Target (a DUF7253 domain-containing protein from unclassified Caudoviricetes): MGRFSGNIGFVETVEMSPGVFIPKVTERRCHGDIIARKVRLDSNGDSTNKDLTLSNDISIVADKFSKEHLGYMRYVVLHGLKWEIVSAVVEYPRIRLTLGGLYNG

Starting binder: SERLVKAHQEKFKEVKDKDDDELYFFLLRVIDAIAEMVKEGKLTSKVMKRYFNLLSKLNKKVMESDDKEVRENFADTIGDFFEHQNLYEYLNQ

Folding the sequences together gives this model.
Amino acid sequence: MGRFSGNIGFVETVEMSPGVFIPKVTERRCHGDIIARKVRLDSNGDSTNKDLTLSNDISIVADKFSKEHLGYMRYVVLHGLKWEIVSAVVEYPRIRLTLGGLYNG
Amino acid sequence: SERLVKAHQEKFKEVKDKDDDELYFFLLRVIDAIAEMVKEGKLTSKVMKRYFNLLSKLNKKVMESDDKEVRENFADTIGDFFEHQNLYEYLNQ
């Protein structure tokens, strides 16, 4: 289990003027741990380690900003790439993030 | 327990002169430990007062950082943790 230190992107749609909406991106450096997903025994029998490297969870500190903007968490910067956050669950004192594919935003 | 807070006090001697990331990782380990003690009903006023002193020293070191985001995030994290876990009550015993 490795340590995580990296940027998390919060993307909020804001109304700049009536009927005009633009994205507001806030990146914040967060700290926590990289959690390798366990491959189930029946799925691991034939699978390669590729799924483990692509399917990591990240556990970050549950600070006030992250909790208040939980719904706007969109990506994690890892290895120079933006990875989509597919779910974020508060498990105090941490937030558990499940990563998916590359973020297109 | 008193053993864990003592271990963290000793670890801080090693960590205090390291970079901002190492100071933050140390904070996370302390937060995890305190939260677990609260969950298990094992946190005493005596142990919390020792952790408060440790966290105060840690905060002093982080406030020396040139990085505004680091200083703000650190303070936000500690403050939120104390409020959420109602830790100030342990200090008033």

The target site includes strand residues R3, F4, S5, R28, R29, H31, D33, V61 and R94, loop residues such as Y92 and P93, and helix residues K64 and K67. The binder meets it with helices 2 and 4. All structures and outcomes here are computed rather than measured, so real binding may differ. Each variant is compared with its parent, the best design so far.

## Variant 1

Problem: How would predicted binding shift if the binder took on H84→M/Q85→M?

Solution: It would probably not shift. Both helix 4 positions rest against target Y92 before and after, suggesting that methionine serves this ring about as well as the polar originals. The parent stays.

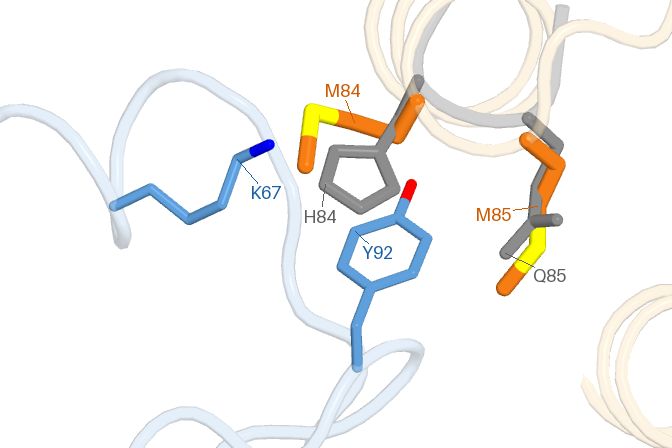
H84→M/Q85→M near target K67 and Y92, with old side chains gray, new ones orange and target residues blue. Throughout, dashed lines are the polar contacts of just the one model drawn; the text counts only contacts that most of the models share.

## Variant 2

Problem: Is predicted binding enhanced by the D17→N variant?

Solution: No, it is essentially unaltered. This binder loop position makes no lasting contact with the target, charged or neutral. The substitution is not kept.

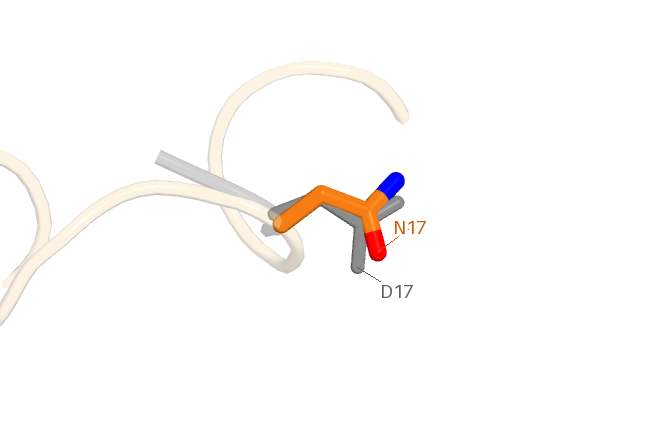
D17→N, with no target residue close enough to draw.

## Variant 3

Problem: Is predicted binding impaired by D21→Q?

Solution: Yes, it is impaired. On helix 2, D21 hydrogen-bonds to target S5 and H31 and forms a salt bridge with target R29. The longer, neutral glutamine keeps only the S5 bond, which likely explains the loss. The binder's own R29 also ends up near the like-charged target R3. D21 stays.

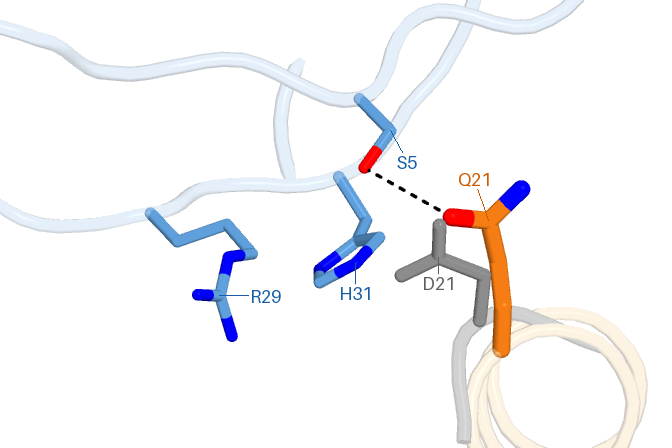
D21→Q beside target S5, R29 and H31.

## Variant 4

Problem: How would predicted binding shift with L28→Y/R29→Q?

Solution: It would likely weaken sharply, and no reliable complex emerges. In the parent's helix 2, L28 lies against target H31 and V61, while R29 pairs with target D33. Tyrosine may crowd the interface and glutamine cannot form the salt bridge, but their effects cannot be separated. Neither is kept.

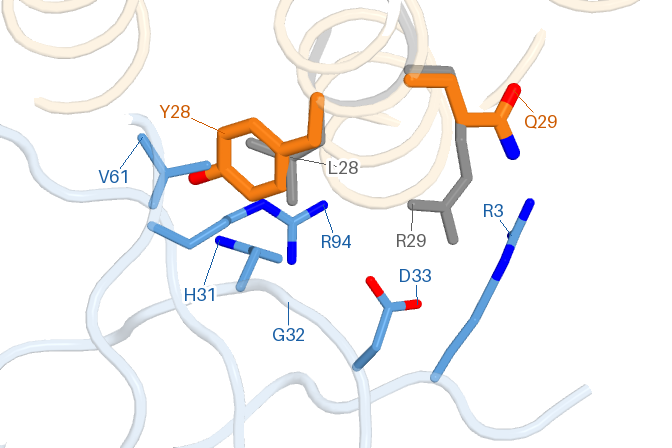
L28→Y/R29→Q among target R3, H31, D33, V61 and R94.

## Variant 5

Problem: Is binding expected to be enhanced by R29→H/F81→R/H84→F?

Solution: No, it is expected to diminish. Binder R29 gives up its salt bridge to target D33, and positions 81, 84 and 85 all leave target Y92. Binder D80 also loses target K67. New contacts, including a salt bridge from binder D76 to target R28, apparently do not compensate. The parent stands.

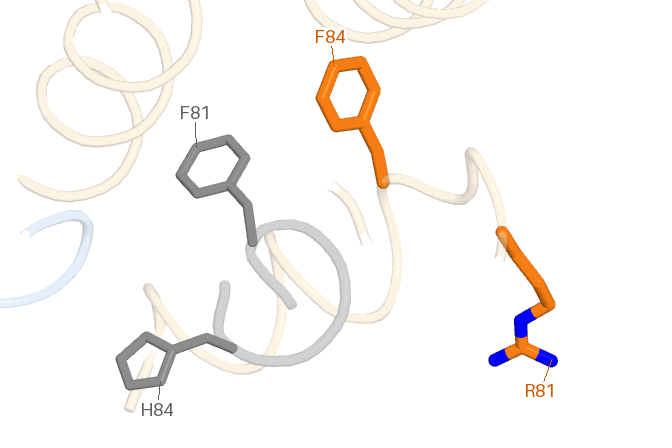
F81→R/H84→F, with the old binder laid onto the new pose and no target residue near enough to draw.

## Variant 6

Problem: Does F25→I/D32→N impair predicted binding?

Solution: Yes, severely, leaving the binder's placement uncertain. In the parent's helix 2, the F25 ring covers target R3, F4, S5 and H31, and D32 pairs with target R94. Isoleucine lacks that broad face and asparagine lacks the charge, so both may contribute. The pair is dropped.

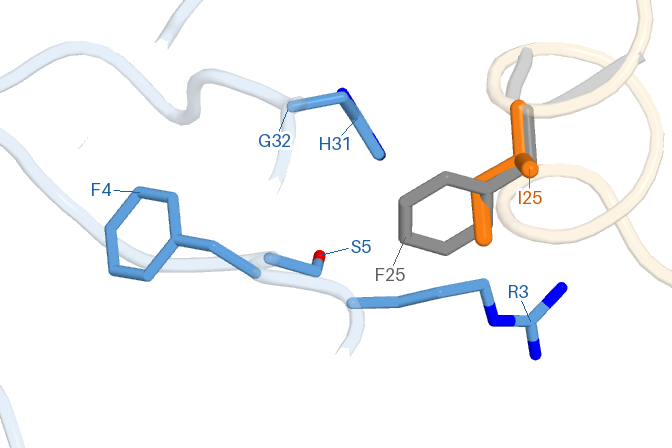
F25→I near target R3, F4, S5 and H31, with the variant laid onto the parent's pose.

## Variant 7

Problem: What would D32→W/F81→L do to predicted binding?

Solution: It would probably weaken it greatly, and the model finds no convincing arrangement. A bulky, neutral ring replaces the acid that pairs with target R94, while leucine replaces an aromatic partner of target Y92. Either could be responsible, and neither is carried forward.

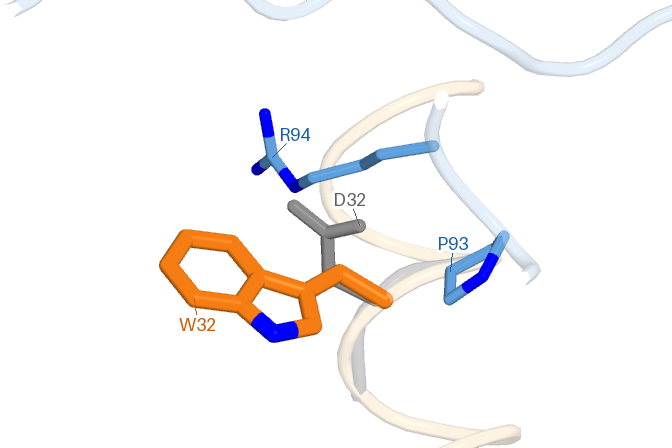
D32→W beside target P93 and R94.

## Variant 8

Problem: Is predicted binding enhanced by F25→D/R29→F/H84→V?

Solution: No, it is greatly diminished, with no dependable docking. The substitutions put a small acid where a ring covered target F4 and its neighbours, remove the charge facing target D33, and shorten a partner of target Y92. Their individual costs are unknown. The parent stays.

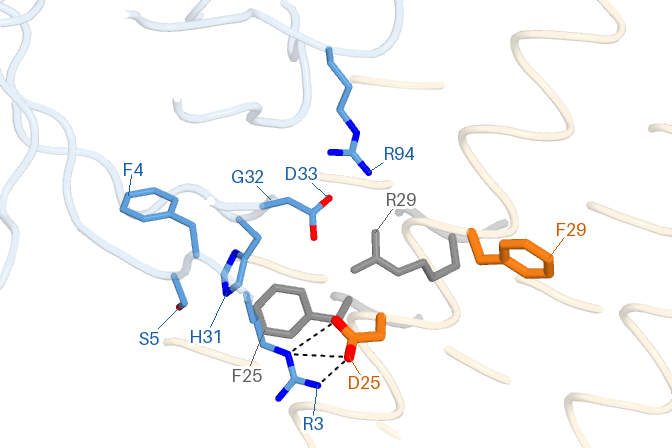
F25→D/R29→F near target R3, F4, S5, H31, D33 and R94.

## Variant 9

Problem: Is predicted binding impaired by Y24→F/N59→L?

Solution: Not at all; it is enhanced. Without its hydroxyl, the helix 2 ring at 24 still lies on target H31, though no longer on V61. Position 59, in helix 3, has no stable target contact either way, and binder D32 now sits near the like-charged target D33. These contacts do not explain the gain or show which substitution supplies it. This variant becomes the parent.

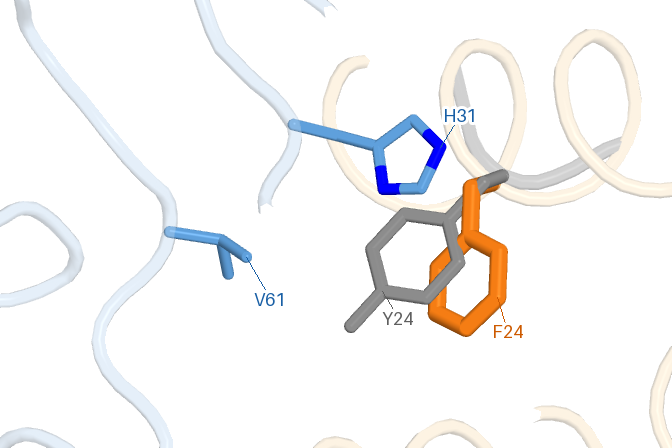
Y24→F beside target H31 and V61.

## Variant 10

Problem: How would predicted binding shift if the binder took on R29→Y/D32→Y?

Solution: It would likely weaken a great deal. The salt bridges to target D33 and R94 both disappear. Y29 only grazes target R3 and D33, while Y32 leans on target P93 and R94. Aromatic packing seems a poor replacement for charge pairing here, even with the like-charge contacts gone. The parent is retained.

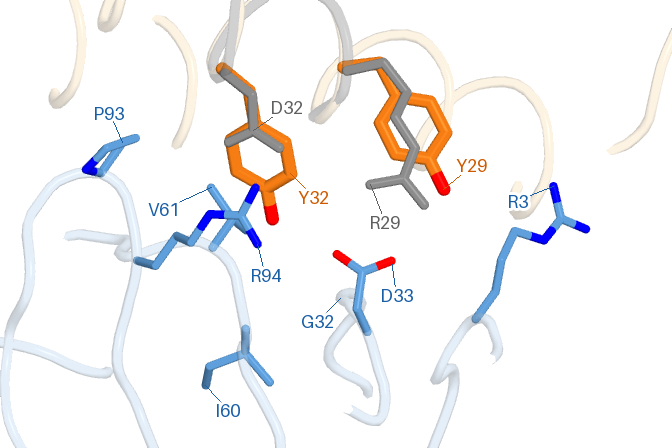
R29→Y/D32→Y near target R3, D33, P93 and R94.

## Variant 11

Problem: Is predicted binding enhanced by the D21→N/E69→D variant?

Solution: No, it is diminished. Asparagine preserves the hydrogen bonds to target S5 and H31 but loses the salt bridge to target R29. Position 69, in helix 4, has no persistent target contact in either form. The missing charge at 21 is the likelier cause, though it is not tested alone. Both are dropped.

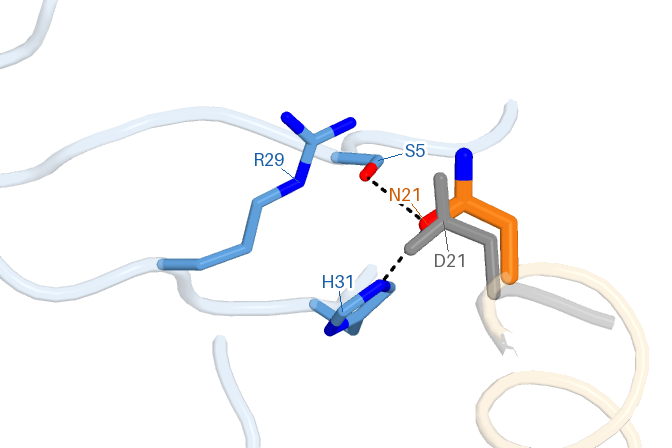
D21→N beside target S5, R29 and H31.

## Variant 12

Problem: Is binding expected to be impaired by L28→A?

Solution: No, it is expected to improve. In this parent, L28 presses against target H31, G32 and R94, whereas alanine just brushes V61 and R94. Binder D21 gains packing against target H31. A smaller side chain may let helix 2 settle more comfortably on the strands. A28 is carried forward.

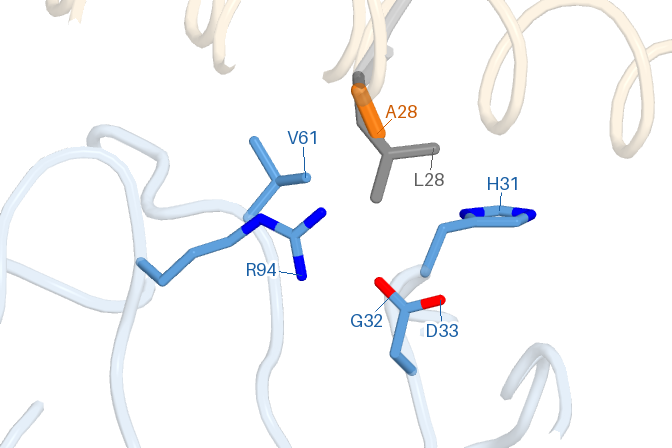
L28→A among target H31, G32, D33, V61 and R94.

## Variant 13

Problem: How would predicted binding respond to D21→R/N73→Y/D80→N?

Solution: It would probably weaken substantially. R21 loses aspartate's bonds to target S5, H31 and R29. On helix 4, Y73 trades a hydrogen bond to target R28 for packing on H31 and D63, and N80 loses the salt bridge to target K67 and hydrogen bond to Y92. Binder F25 also slips off target S5 and H31. Removing acids from this basic surface plausibly contributes. The parent stays.

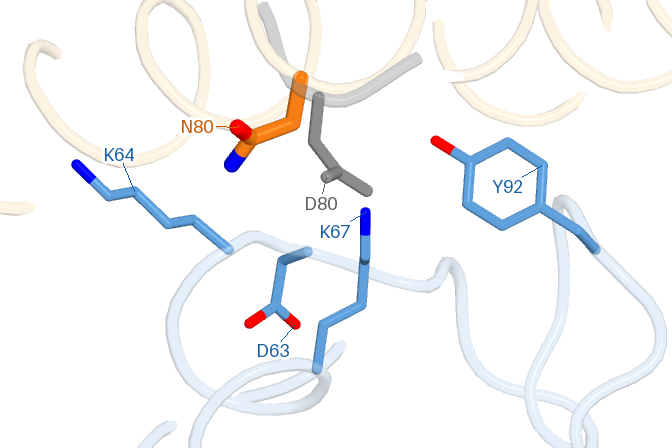
D80→N near target D63, K64, K67 and Y92.

## Variant 14

Problem: Is predicted binding enhanced by D21→Q in the current parent?

Solution: No, it is diminished. Glutamine bonds to and rests on target S5 but loses target H31 and R29. The same result in different parents suggests that this spot suits a short, charged side chain. D21 is retained.

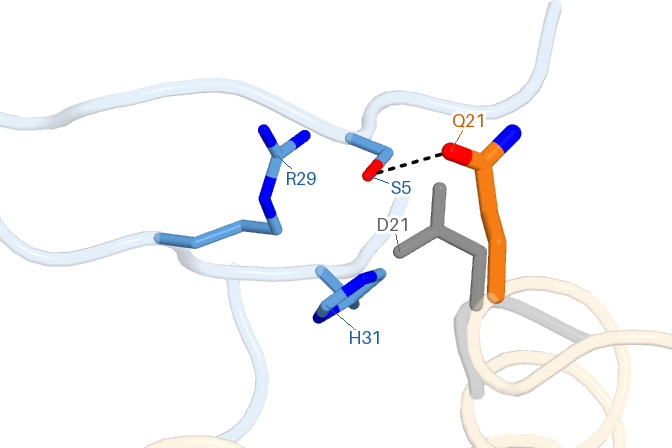
D21→Q with target S5, R29 and H31.

## Variant 15

Problem: Is predicted binding impaired by L27→Y/E36→K/E40→D?

Solution: On the contrary, it is enhanced. All three lie in helix 2. Tyrosine reaches target V61, which L27 did not steadily touch, while 36 and 40 remain out of contact. Binder I31 also gains V61, and binder T77 hydrogen-bonds to the backbone of target A62 and packs against D63. Better coverage of this patch may explain the gain, although Y27 is not tested alone. All three enter the parent.

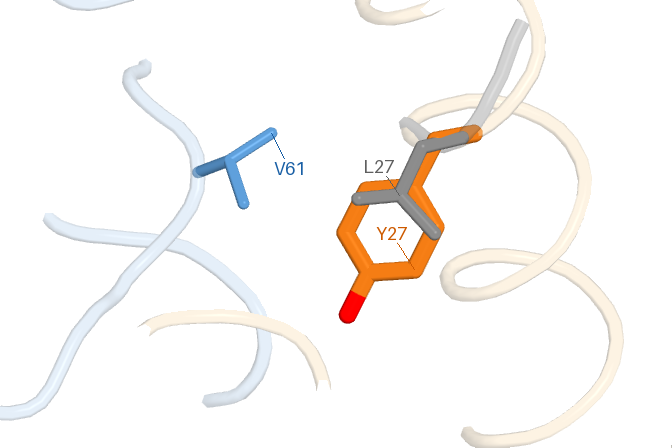
L27→Y beside target V61.

## Variant 16

Problem: How would predicted binding shift with F24→Y/Y27→W?

Solution: It would likely weaken. Position 24 stays on target H31, but tryptophan hardly reaches target V61. The hydrogen bonds from binder D21 to target S5 and binder T77 to target A62 vanish, although binder E69 gains a salt bridge to target R28. Either larger side chain might disturb the fit. Neither is kept.

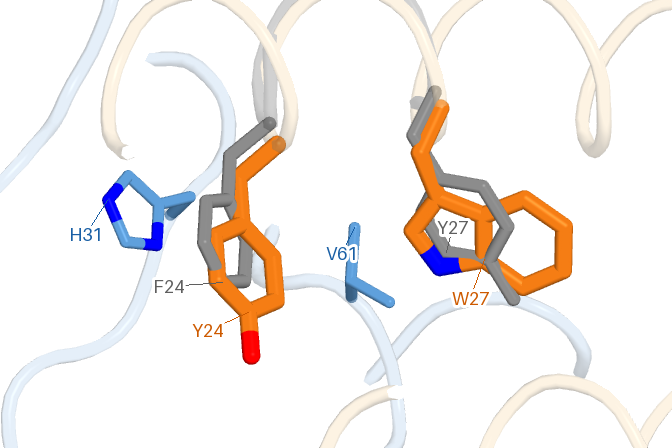
F24→Y/Y27→W near target H31 and V61.

## Variant 17

Problem: Is predicted binding enhanced by D21→S/D32→N/E69→R?

Solution: No, it falls steeply, and no trustworthy complex is found. The acids that pair with target R29 and R94 become neutral, and a positive charge replaces E69, which skims target R28 and R29. Poorer charge matching is a reasonable explanation. The parent stands.

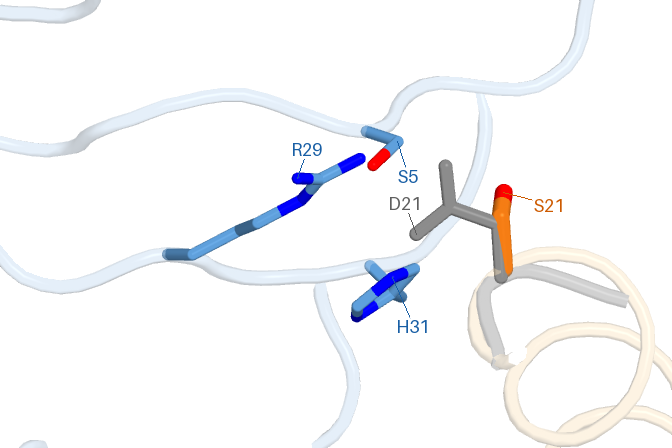
D21→S near target S5, R29 and H31, with the variant laid onto the parent's pose.

## Variant 18

Problem: Does E22→D/D32→V/T77→K impair predicted binding?

Solution: Yes, heavily, and the binder's position becomes unclear. Shortening E22 may strain its salt bridge to target R3, valine cannot pair with target R94, and a long lysine may not fit where T77 meets target A62 and D63. No single cause is established, and all three are dropped.

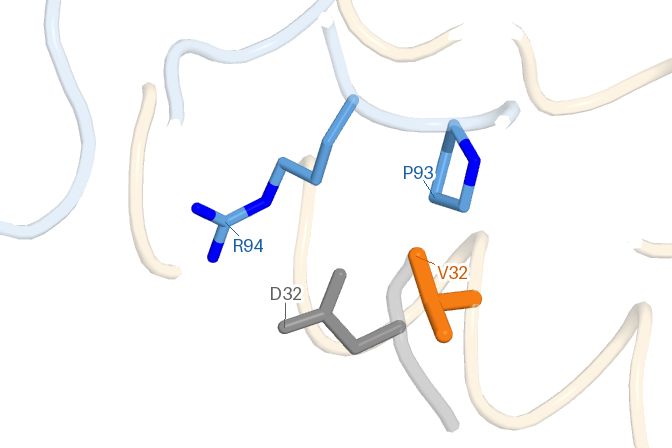
D32→V near target P93 and R94, with the variant laid onto the parent's pose.

## Variant 19

Problem: How would predicted binding shift if the binder took on D32→N alone?

Solution: It would probably weaken. The salt bridge to target R94 becomes a neutral hydrogen bond, and a new bond from binder E69 to the backbone of target R29 does not offset this. Since asparagine is nearly aspartate's shape, the charge appears to matter. The milder loss also suggests that the other substitutions contribute in variants 6 and 17. D32 stays.

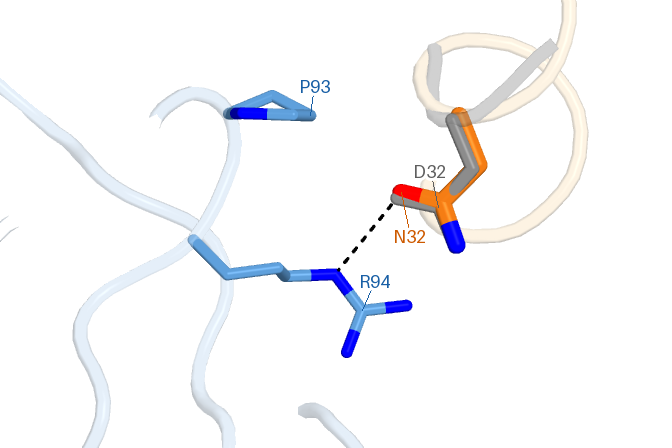
D32→N beside target P93 and R94.

## What the target wants

The best design overall is variant 15, carrying Y24→F/L27→Y/L28→A/E36→K/E40→D/N59→L. It is predicted to bind far better than the start, with a confidently modelled interface.

Final binder: SERLVKAHQEKFKEVKDKDDDELFFFYARVIDAIAKMVKDGKLTSKVMKRYFNLLSKLLKKVMESDDKEVRENFADTIGDFFEHQNLYEYLNQ

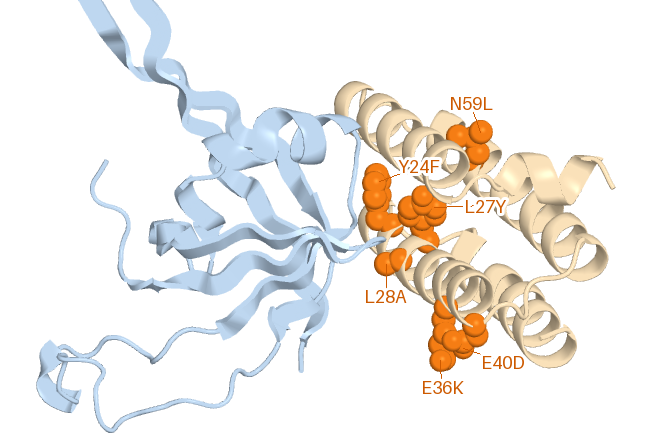
The final complex, with the target pale blue, the binder pale orange and side chains that differ from the start as orange spheres.

The predictions favor acids facing the target's basic residues. The clearest cases are binder D21, against target S5, R29 and H31, and binder D32, against target R94. Binder E22, D76 and D80 pair with target R3, R28 and K67 respectively, and binder R29 supplies the opposite charge for target D33, though none is tested alone.

Around these pairs, the favored design uses aromatic rings: F24 on target H31, F25 across target R3, F4, S5 and H31, Y27 on target V61 and F81 on target Y92 and P93. Binder I31 and A35 add nonpolar contact with target P93, and T77 bonds to the target backbone. Position 28 does better with a small alanine than with leucine, while 84 and 85 tolerate methionine.

The predictions argue against neutralizing D21 or D32, even with a similar amide. They also disfavor combinations that replace binder F25, R29 or F81, or that enlarge the rings at 24 and 27 together.